Researcher: The target is a bacterial histidine phosphatase family protein, with this sequence: MKTVLLLRHAKSSWDQPHLPDPLRPLDPRGRRAAPRMGDYMARAGLIPHRVLCSPARRAVETWELVSTYLGDSVRFEITQDLYDASPGGLLAILQHLPHEEDTVLLVGHNPTFEELASALAGGGRTESMAELARKYPTGALAVIDFSVGGWPDVREGAGYLRDFIRPRSLKP

The starting nanobody, numbered sequentially along its chain, is: QVQLQESGGGLVQAGGSLRLSCAASGSISKLYLMTWYRQAPGKQREWVATMFFDGRTFYASSVEGRFTLSRDNAKNTVYLQMNSLKPEDTAVYYCNLTQGSTEYWGQGTQVTVSS

Predicted structure:
């Protein structure tokens, strides 16, 4: 079984409009929400073997805050593709992941994450599917399972949306 | 903790060049950002340029084409090469390092461009 975790970066600031987009930081709400998601992931046993993260400051900051809850053994990699790629490009990256790694976390952006999650999930829990169809807010996490033998078999429609967690649904 | 030391400021004629250095010491993350800001008397602090941990550089429109960032990873030092200097570039230049949720600031170095 393979599991894909899609974490949209936490809420970012628009207070410095002169900054180029890749440099925009998290805002105070995002800095509070990211640790709550990290704590949730740890308690739920959602521990990735590998993290692929957008180089955008808001994505990196989201991961750093989440990572304090996940231990030191998680492999972490920054890739421009999480900033630039289409949903199909990210799918191709998933299909080339190492066989021995069963759970991957992607930290990235909309609209790509909303589109990728919708494309991958052929089914799921009714409430989770409805929430995904409505909105993919900043800081939200999609949990998608694939009953497949390897990453090359991860394909559109092959996923089961196990859960969709919004930061607002998490208590301190 | 991280400490930052700026150097290389001074007095220069318009059209001249200066090279600022920001040396970082202490516990530096692989995911840091190094930023230069400047502040002229009576004005708000202004973003000048940023180097990402992966080497990407970004410049304010007022300095693009004239200022260039570079780095020496062995010395944990980022350089700001300032060419074609104008009196409007006169300011105290501050180095900033950001990693995680923490920002570190240097003490600043004065750059004065006379006409």
């Amino acid at each position: 079984m393979k599991t894909v975790l899609l974490l949209r970066h936490a809420k970012s600031s628009w207070d410095q409009p002169h900054l180029p987009d890749p440099l925009r930081p998290l805002d105070p709400r995002g800095r509070r929400a990211a640790p709550r998601m990290g704590d949730y992931m740890a308690r739920a046993g959602l521990i990735p073997h590998r993290v692929l993260c957008s180089p955008a400051r808001r994505a990196v900051e989201t991961w750093e805050l989440v990572s304090t809850y996940l231990g030191d053994s998680v492999r972490f990699e920054i890739t421009q593709d999480l900033y630039d790629a289409s949903p199909g490009g990210l799918l191709a990256i998933l299909q080339h992941l190492p066989h021995e790694e069963d759970t991957v976390l992607l930290v990235g952006h909309n609209p790509t994450f909303e589109e990728l999650a919708s494309a991958l999930a052929g089914g799921g829990r009714t409430e989770s599917m409805a929430e995904l169809a409505r909105k993919y807010p900043t800081g939200a996490l999609a949990v998608i399972d694939f009953s497949v033998g390897g990453w090359p078999d991860v394909r559109e429609g092959a996923g089961y949306l196990r859960d969709f967690i919004r930061p607002r649904s998490l208590k301190p | 903790q991280v400490q930052l030391q700026e150097s290389g400021g001074g007095l220069v004629q318009a059209g001249g060049s200066l090279r600022l250095s920001c040396a970082a010491s202490g516990s530096i993350s692989k995911l840091y950002l190094m930023t230069w800001y400047r502040q002229a008397p009576g004005k708000q602090r202004e973003w000048v340029a940023t180097m990402f941990f992966d080497g990407r550089t970004f410049y304010a429109s007022s300095v693009e084409g004239r200022f260039t960032l570079s780095r020496d990873n062995a010395k944990n030092t980022v350089y700001l090469q300032m060419n074609s200097l104008k009196p409007e570039d006169t300011a105290v230049y501050y180095c900033n390092l950001t990693q995680g949720s923490t920002e570190y600031w240097g003490q600043g170095t004065q750059v004065t461009v006379s006409s």

Modeller: All structures and binding effects here are computed, not measured.

Researcher: Does the D54I mutant, in CDR2, bind more tightly than the starting design in the predictions?

Modeller: No, less tightly. The binder's Asp54 has no stable target contact, yet with isoleucine the complex cannot be placed reliably. The contacts don't explain why.

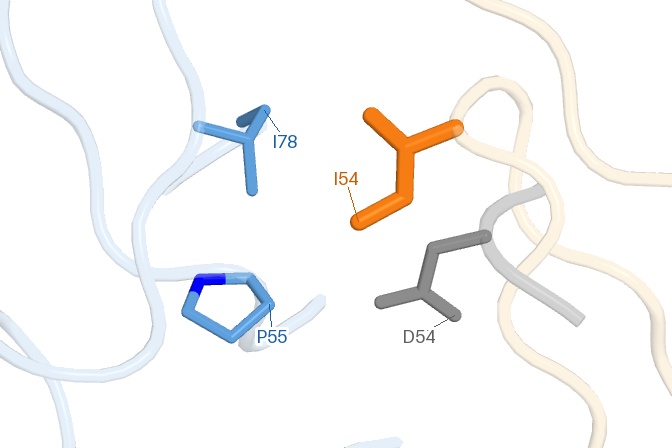
D54I near target Pro55 and Ile78, with the old side chain gray, the new one orange and target residues blue. Only one of the repeated predictions is pictured each time, with dashes for its possible hydrogen bonds; the discussion ignores those that don't recur across predictions.

Researcher: Up, down or flat: predicted binding after L33A, in CDR1?

Modeller: Down. The binder's Leu33 rests against Arg57 on a target helix, and alanine leaves the binding mode uncertain. A methyl group is probably too short to cover the arginine's hydrocarbon stem.

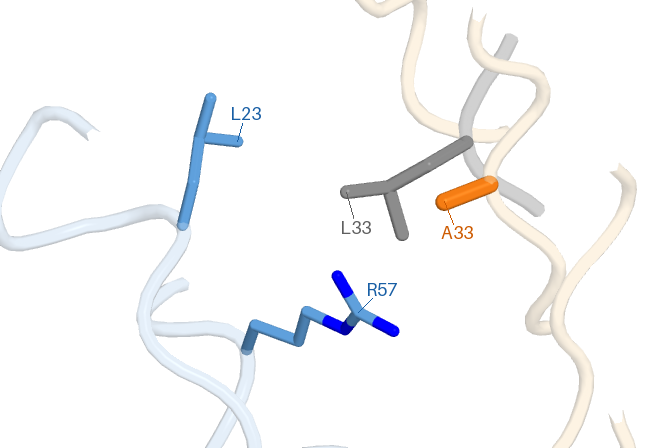
L33A with target Leu23 and Arg57.

Researcher: True or false: F58Y, in CDR2, changes predicted binding very little.

Modeller: False; it improves, and this mutant becomes the working design. The binder's Phe58 lies against target Pro20, Pro22 and Leu23, while tyrosine keeps only the latter two. The ring still suits this nonpolar patch, but the contacts don't account for the gain.

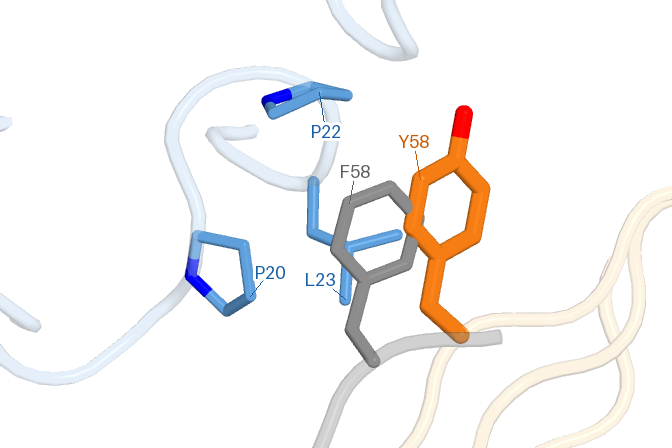
F58Y with target Pro20, Pro22 and Leu23.

Researcher: What is the predicted effect of T98S, in CDR3?

Modeller: Positive, so it is kept. The binder's Thr98 only grazes target Arg57 and Glu61. Serine hydrogen-bonds to Arg57, and the binder's Glu103 gains a salt bridge to the same arginine. Removing the methyl may let the polar groups settle around it.

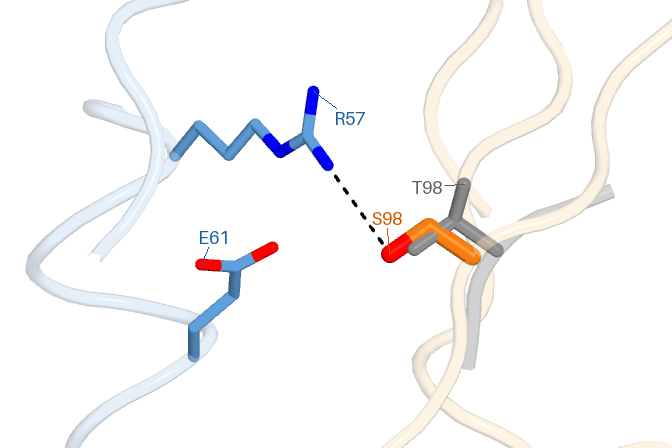
T98S with target Arg57 and Glu61.

Researcher: Is the R56Q mutant, in CDR2, expected to bind more tightly than the working design?

Modeller: No, far less tightly. The binder's Arg56 leans on Pro55 in a target loop and hydrogen-bonds to its backbone. Glutamine holds no lasting contact, probably because it lacks the reach.

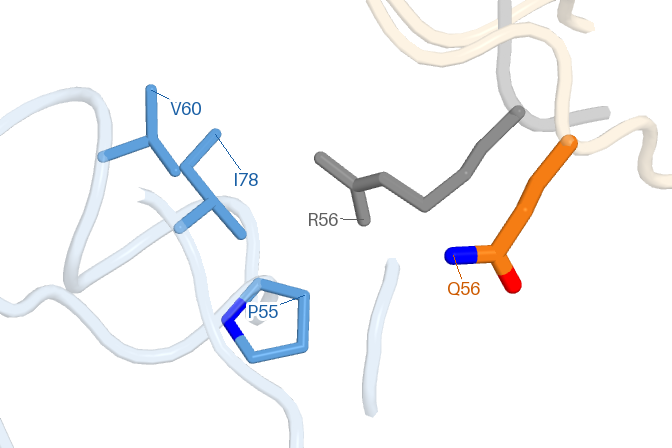
R56Q with target Pro55, Val60 and Ile78.

Researcher: Does modelled binding go up, go down or stay flat after L33D+S98L?

Modeller: Down sharply. The binder's Leu33 and Ser98 both engage target Arg57, one through nonpolar contact and one through a hydrogen bond. The replacements reverse those chemistries, and no dependable arrangement emerges. This mutant cannot separate their effects.

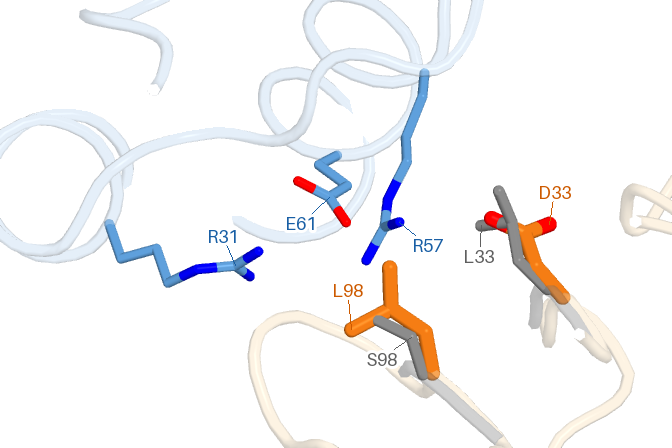
L33D+S98L laid onto the earlier design's pose, with target Arg31, Arg57 and Glu61.

Researcher: True or false: S101G, in CDR3, makes little difference to computed binding.

Modeller: False; it improves, and the glycine stays. Both residues merely brush target Arg31 and Leu65, and the binder's Gly100 actually loses a backbone hydrogen bond to Arg31. Glycine may ease the loop's turn, though the contacts show no cause.

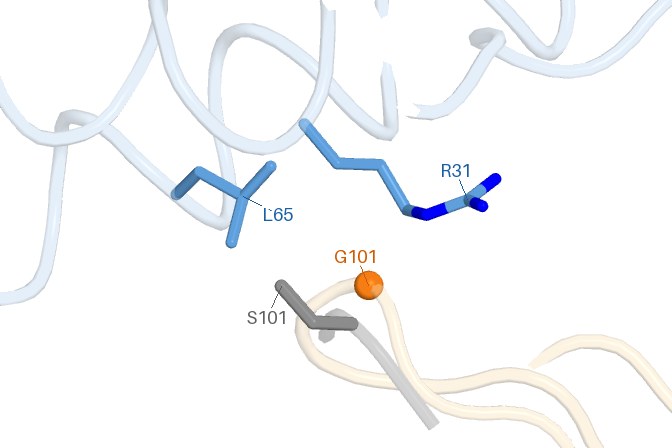
S101G with target Arg31 and Leu65.

Researcher: What does S29L, in CDR1, do to predicted binding?

Modeller: The effect is strongly negative. The binder's Ser29 hydrogen-bonds to Glu64 on a target helix. Leucine has no hydroxyl to offer the carboxylate and finds no other steady partner, which likely explains the drop.

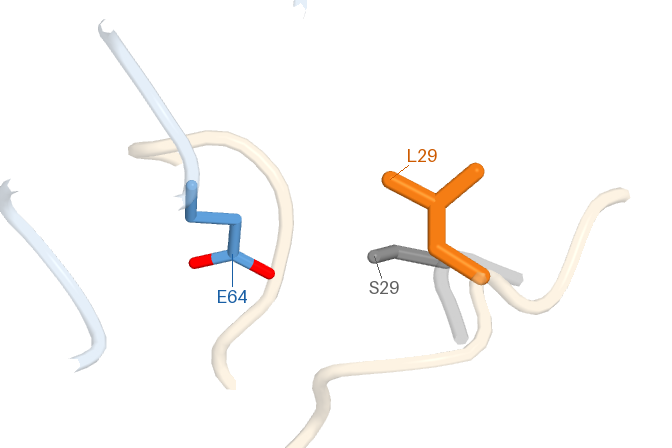
S29L with target Glu64.

Researcher: Does G100L, in CDR3, give tighter predicted binding than the working design?

Modeller: Yes, tighter, and it is carried forward. The binder's Gly100 hydrogen-bonds to target Glu64 through its backbone. Leucine preserves that bond and also lays its side chain against Glu64, plausibly burying more surface.

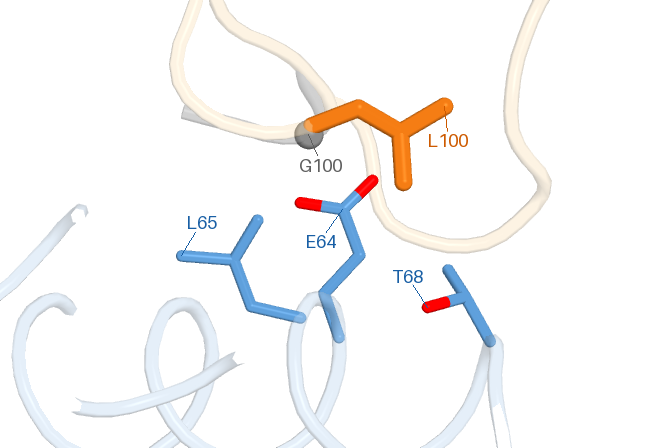
G100L with target Glu64, Leu65 and Thr68.

Researcher: Up, down or flat in the predictions: F53Y, in CDR2?

Modeller: Down, a long way. The binder's Phe53 nestles against target Val60 and the strand residues Phe76 and Ile78. Tyrosine loses Phe76. Its hydroxyl probably fits this hydrophobic patch poorly, although the same substitution is favored at binder position 58.

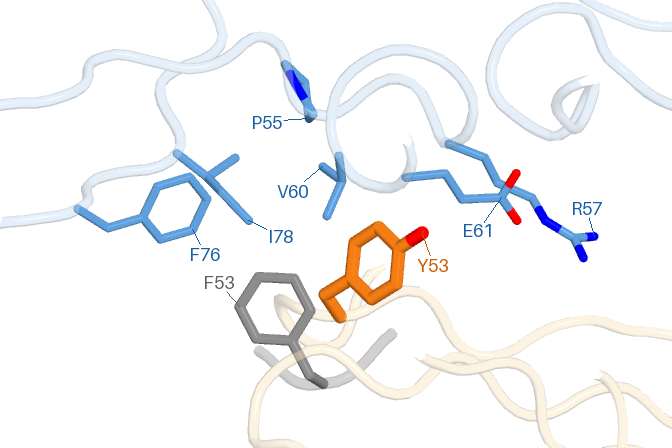
F53Y with target Val60, Phe76, Ile78 and their neighbors.

Researcher: True or false: T50D, in CDR2, leaves modelled binding about the same.

Modeller: False; it deteriorates greatly. The binder's Thr50 sits against target Leu23, and with aspartate the docking becomes unreliable. Burying a charge beside a leucine is likely costly.

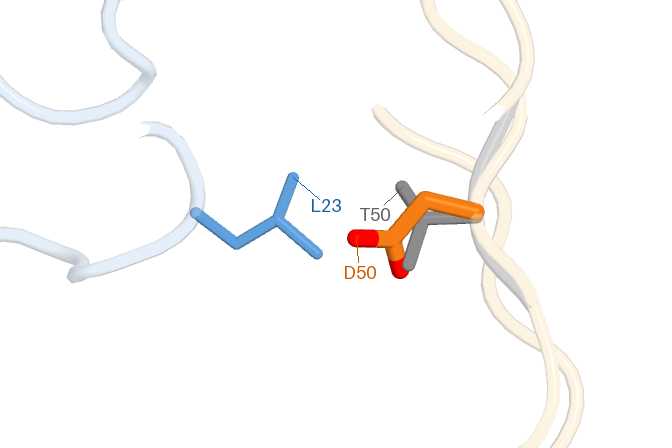
T50D laid onto the earlier design's pose, with target Leu23.

Researcher: How does Y32W+E103D affect predicted binding?

Modeller: Positively, and both mutations join the working design. Neither tyrosine nor tryptophan at binder position 32, in CDR1, touches the target consistently. In CDR3, the shorter Asp103 forms a salt bridge with target Arg31 where Glu103 paired with Arg57. The binder's Phe53 also loses target Val60. Neither mutation can be credited alone.

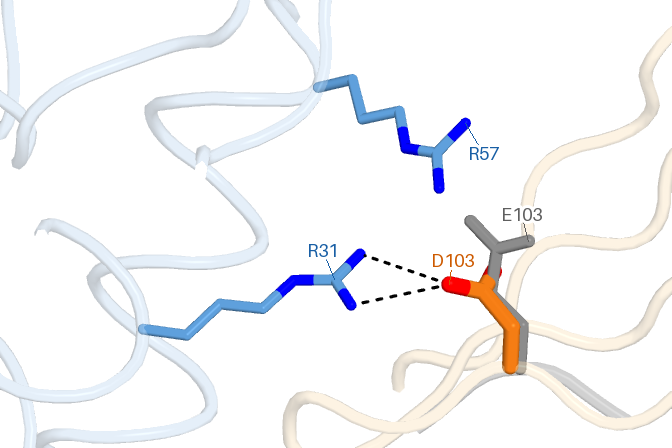
E103D with target Arg31 and Arg57.

Researcher: Is the mutant with L33D alone predicted to bind more tightly than the working design?

Modeller: No, much less tightly. The binder's Leu33 contact with target Arg57 gives way to an unresolved complex. An acid beside an arginine sounds attractive, but this result and the alanine one suggest that the position needs nonpolar bulk.

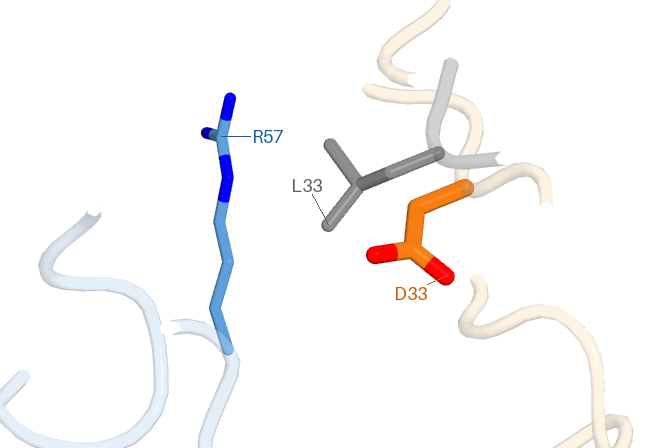
L33D with target Arg57.

Researcher: Up, down or flat: expected binding after L31I+S98R?

Modeller: Down steeply. The binder's Leu31, in CDR1, lies against target Glu64 and Phe76, and its Ser98 bonds to target Arg57. The mutant has no trustworthy placement. Isoleucine branches closer to the backbone, and the new arginine may crowd or repel Arg57, so either could be responsible.

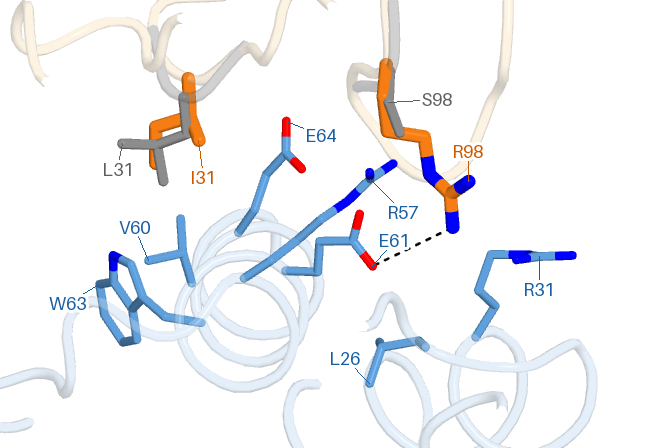
L31I+S98R with target Arg57, Glu64 and surrounding residues.

Researcher: True or false: F52A+G101K hardly alters predicted binding.

Modeller: False; it deteriorates badly. The binder's Phe52, in CDR2, spans target Leu23 and Arg57, whereas alanine only skims Leu23. Its Gly101 by now has a backbone hydrogen bond to target Arg31, which lysine trades for contact with Leu65.

The changes spread. The binder's Phe53 moves from target Phe76 and Ile78 to Arg57 and Val60, its Arg56 gains a hydrogen bond to target Gln80, and its Ser29 releases target Glu64. That suggests a shifted interface, with the blame unassigned.

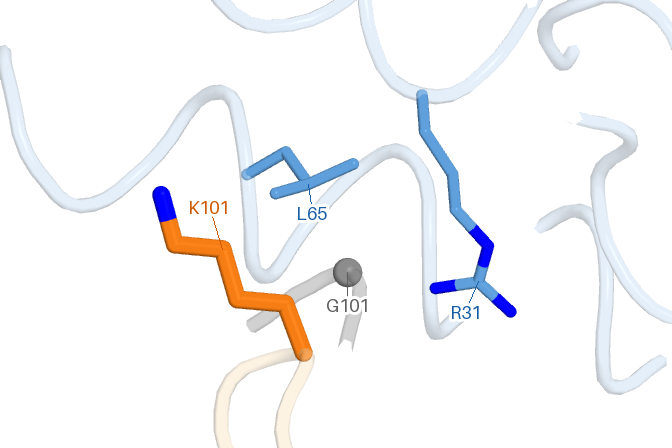
G101K with target Arg31 and Leu65.

Researcher: What is the computed effect of L33D+L100Y on binding?

Modeller: Very negative. The binder's Leu33 meets target Arg57 and its Leu100 meets target Glu64, but the mutant settles into no convincing position. L33D is already heavily penalized alone, so this says little about tyrosine.

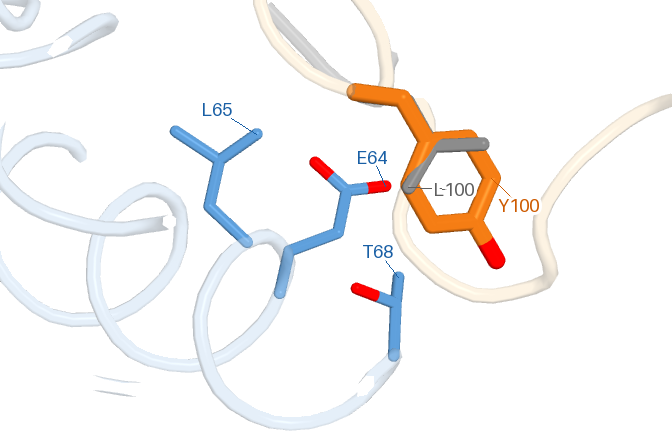
L100Y with target Glu64, Leu65 and Thr68.

Researcher: Does the G101D mutant bind more tightly than the working design in the predictions?

Modeller: No, far less tightly. The binder's Gly101 backbone bond to target Arg31 disappears, and aspartate makes only glancing contact with Arg31 and Leu65, with no salt bridge. Serine, aspartate and the lysine double mutant all fare worse than glycine, suggesting that this turn prefers no side chain.

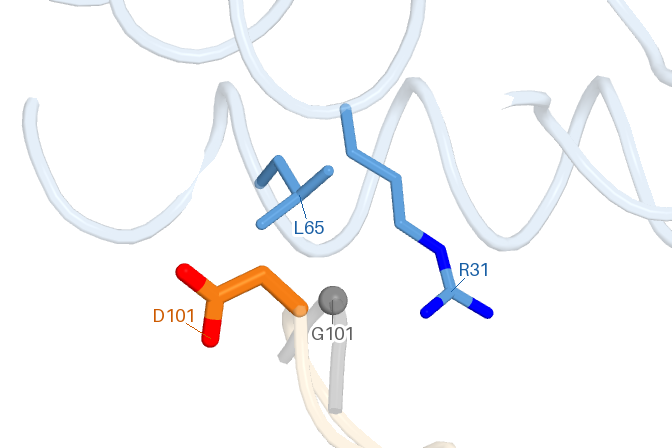
G101D with target Arg31 and Leu65.

Researcher: Up, down or flat: modelled binding after L31K?

Modeller: Down, by a wide margin. Lysine keeps the binder's Leu31 contacts with target Glu64 and Phe76 and adds Trp63, while the binder's Phe53 regains target Val60. Yet no salt bridge to Glu64 appears, and an unpaired charge among aromatic rings may cost more than the extra contact returns.

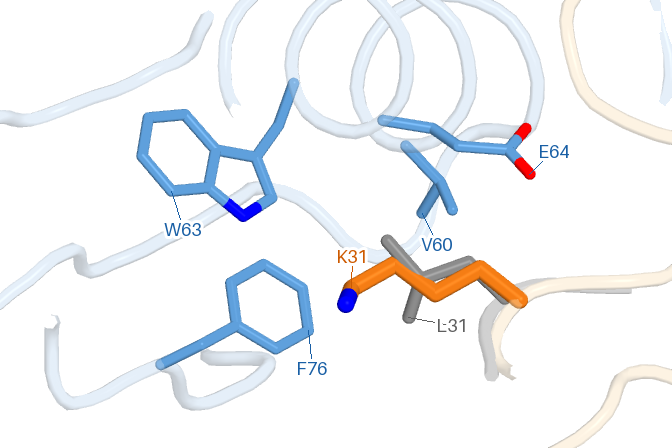
L31K with target Val60, Trp63, Glu64 and Phe76.

Researcher: Which design is best overall?

Modeller: The one carrying Y32W+F58Y+T98S+G100L+S101G+E103D. It is predicted to bind far better than the start, with a confidently modelled interface. Its sequence is: QVQLQESGGGLVQAGGSLRLSCAASGSISKLWLMTWYRQAPGKQREWVATMFFDGRTYYASSVEGRFTLSRDNAKNTVYLQMNSLKPEDTAVYYCNLSQLGTDYWGQGTQVTVSS

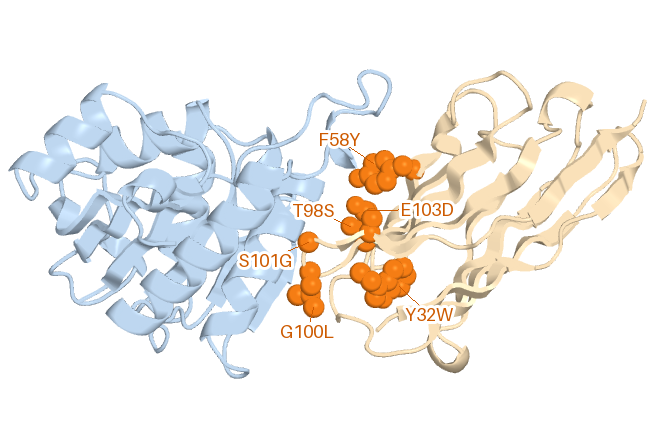
The whole final complex, with the target pale blue, the binder pale orange and side chains that differ from the start as orange spheres.

Researcher: What does this target want from a binder?

Modeller: The predictions favor nonpolar cover in two regions. The target stretch from Leu19 to Leu23 takes the binder's framework Trp47 along with Thr50, Phe52 and Tyr58. Target Phe76 takes binder Leu31 and Phe53, whose plain ring also reaches target Ile78.

Target Arg57 favors binder Leu33 and Phe52 alongside it and a small hydroxyl from Ser98. Target Glu64 favors hydrogen bonds from binder Ser29 and the Leu100 backbone, plus that leucine's side chain. The binder's long Arg56 reaches target Pro55, while its flexible Gly101 and acidic Asp103 engage target Arg31.

The predictions disfavor lysine at binder position 31, aspartate at 33, 50 or 101, shrinking Leu33, shortening Arg56, adding a hydroxyl to Phe53, and greasy replacements for Ser29 or Asp54. A nearby opposite charge on the target is not enough to justify a charged side chain.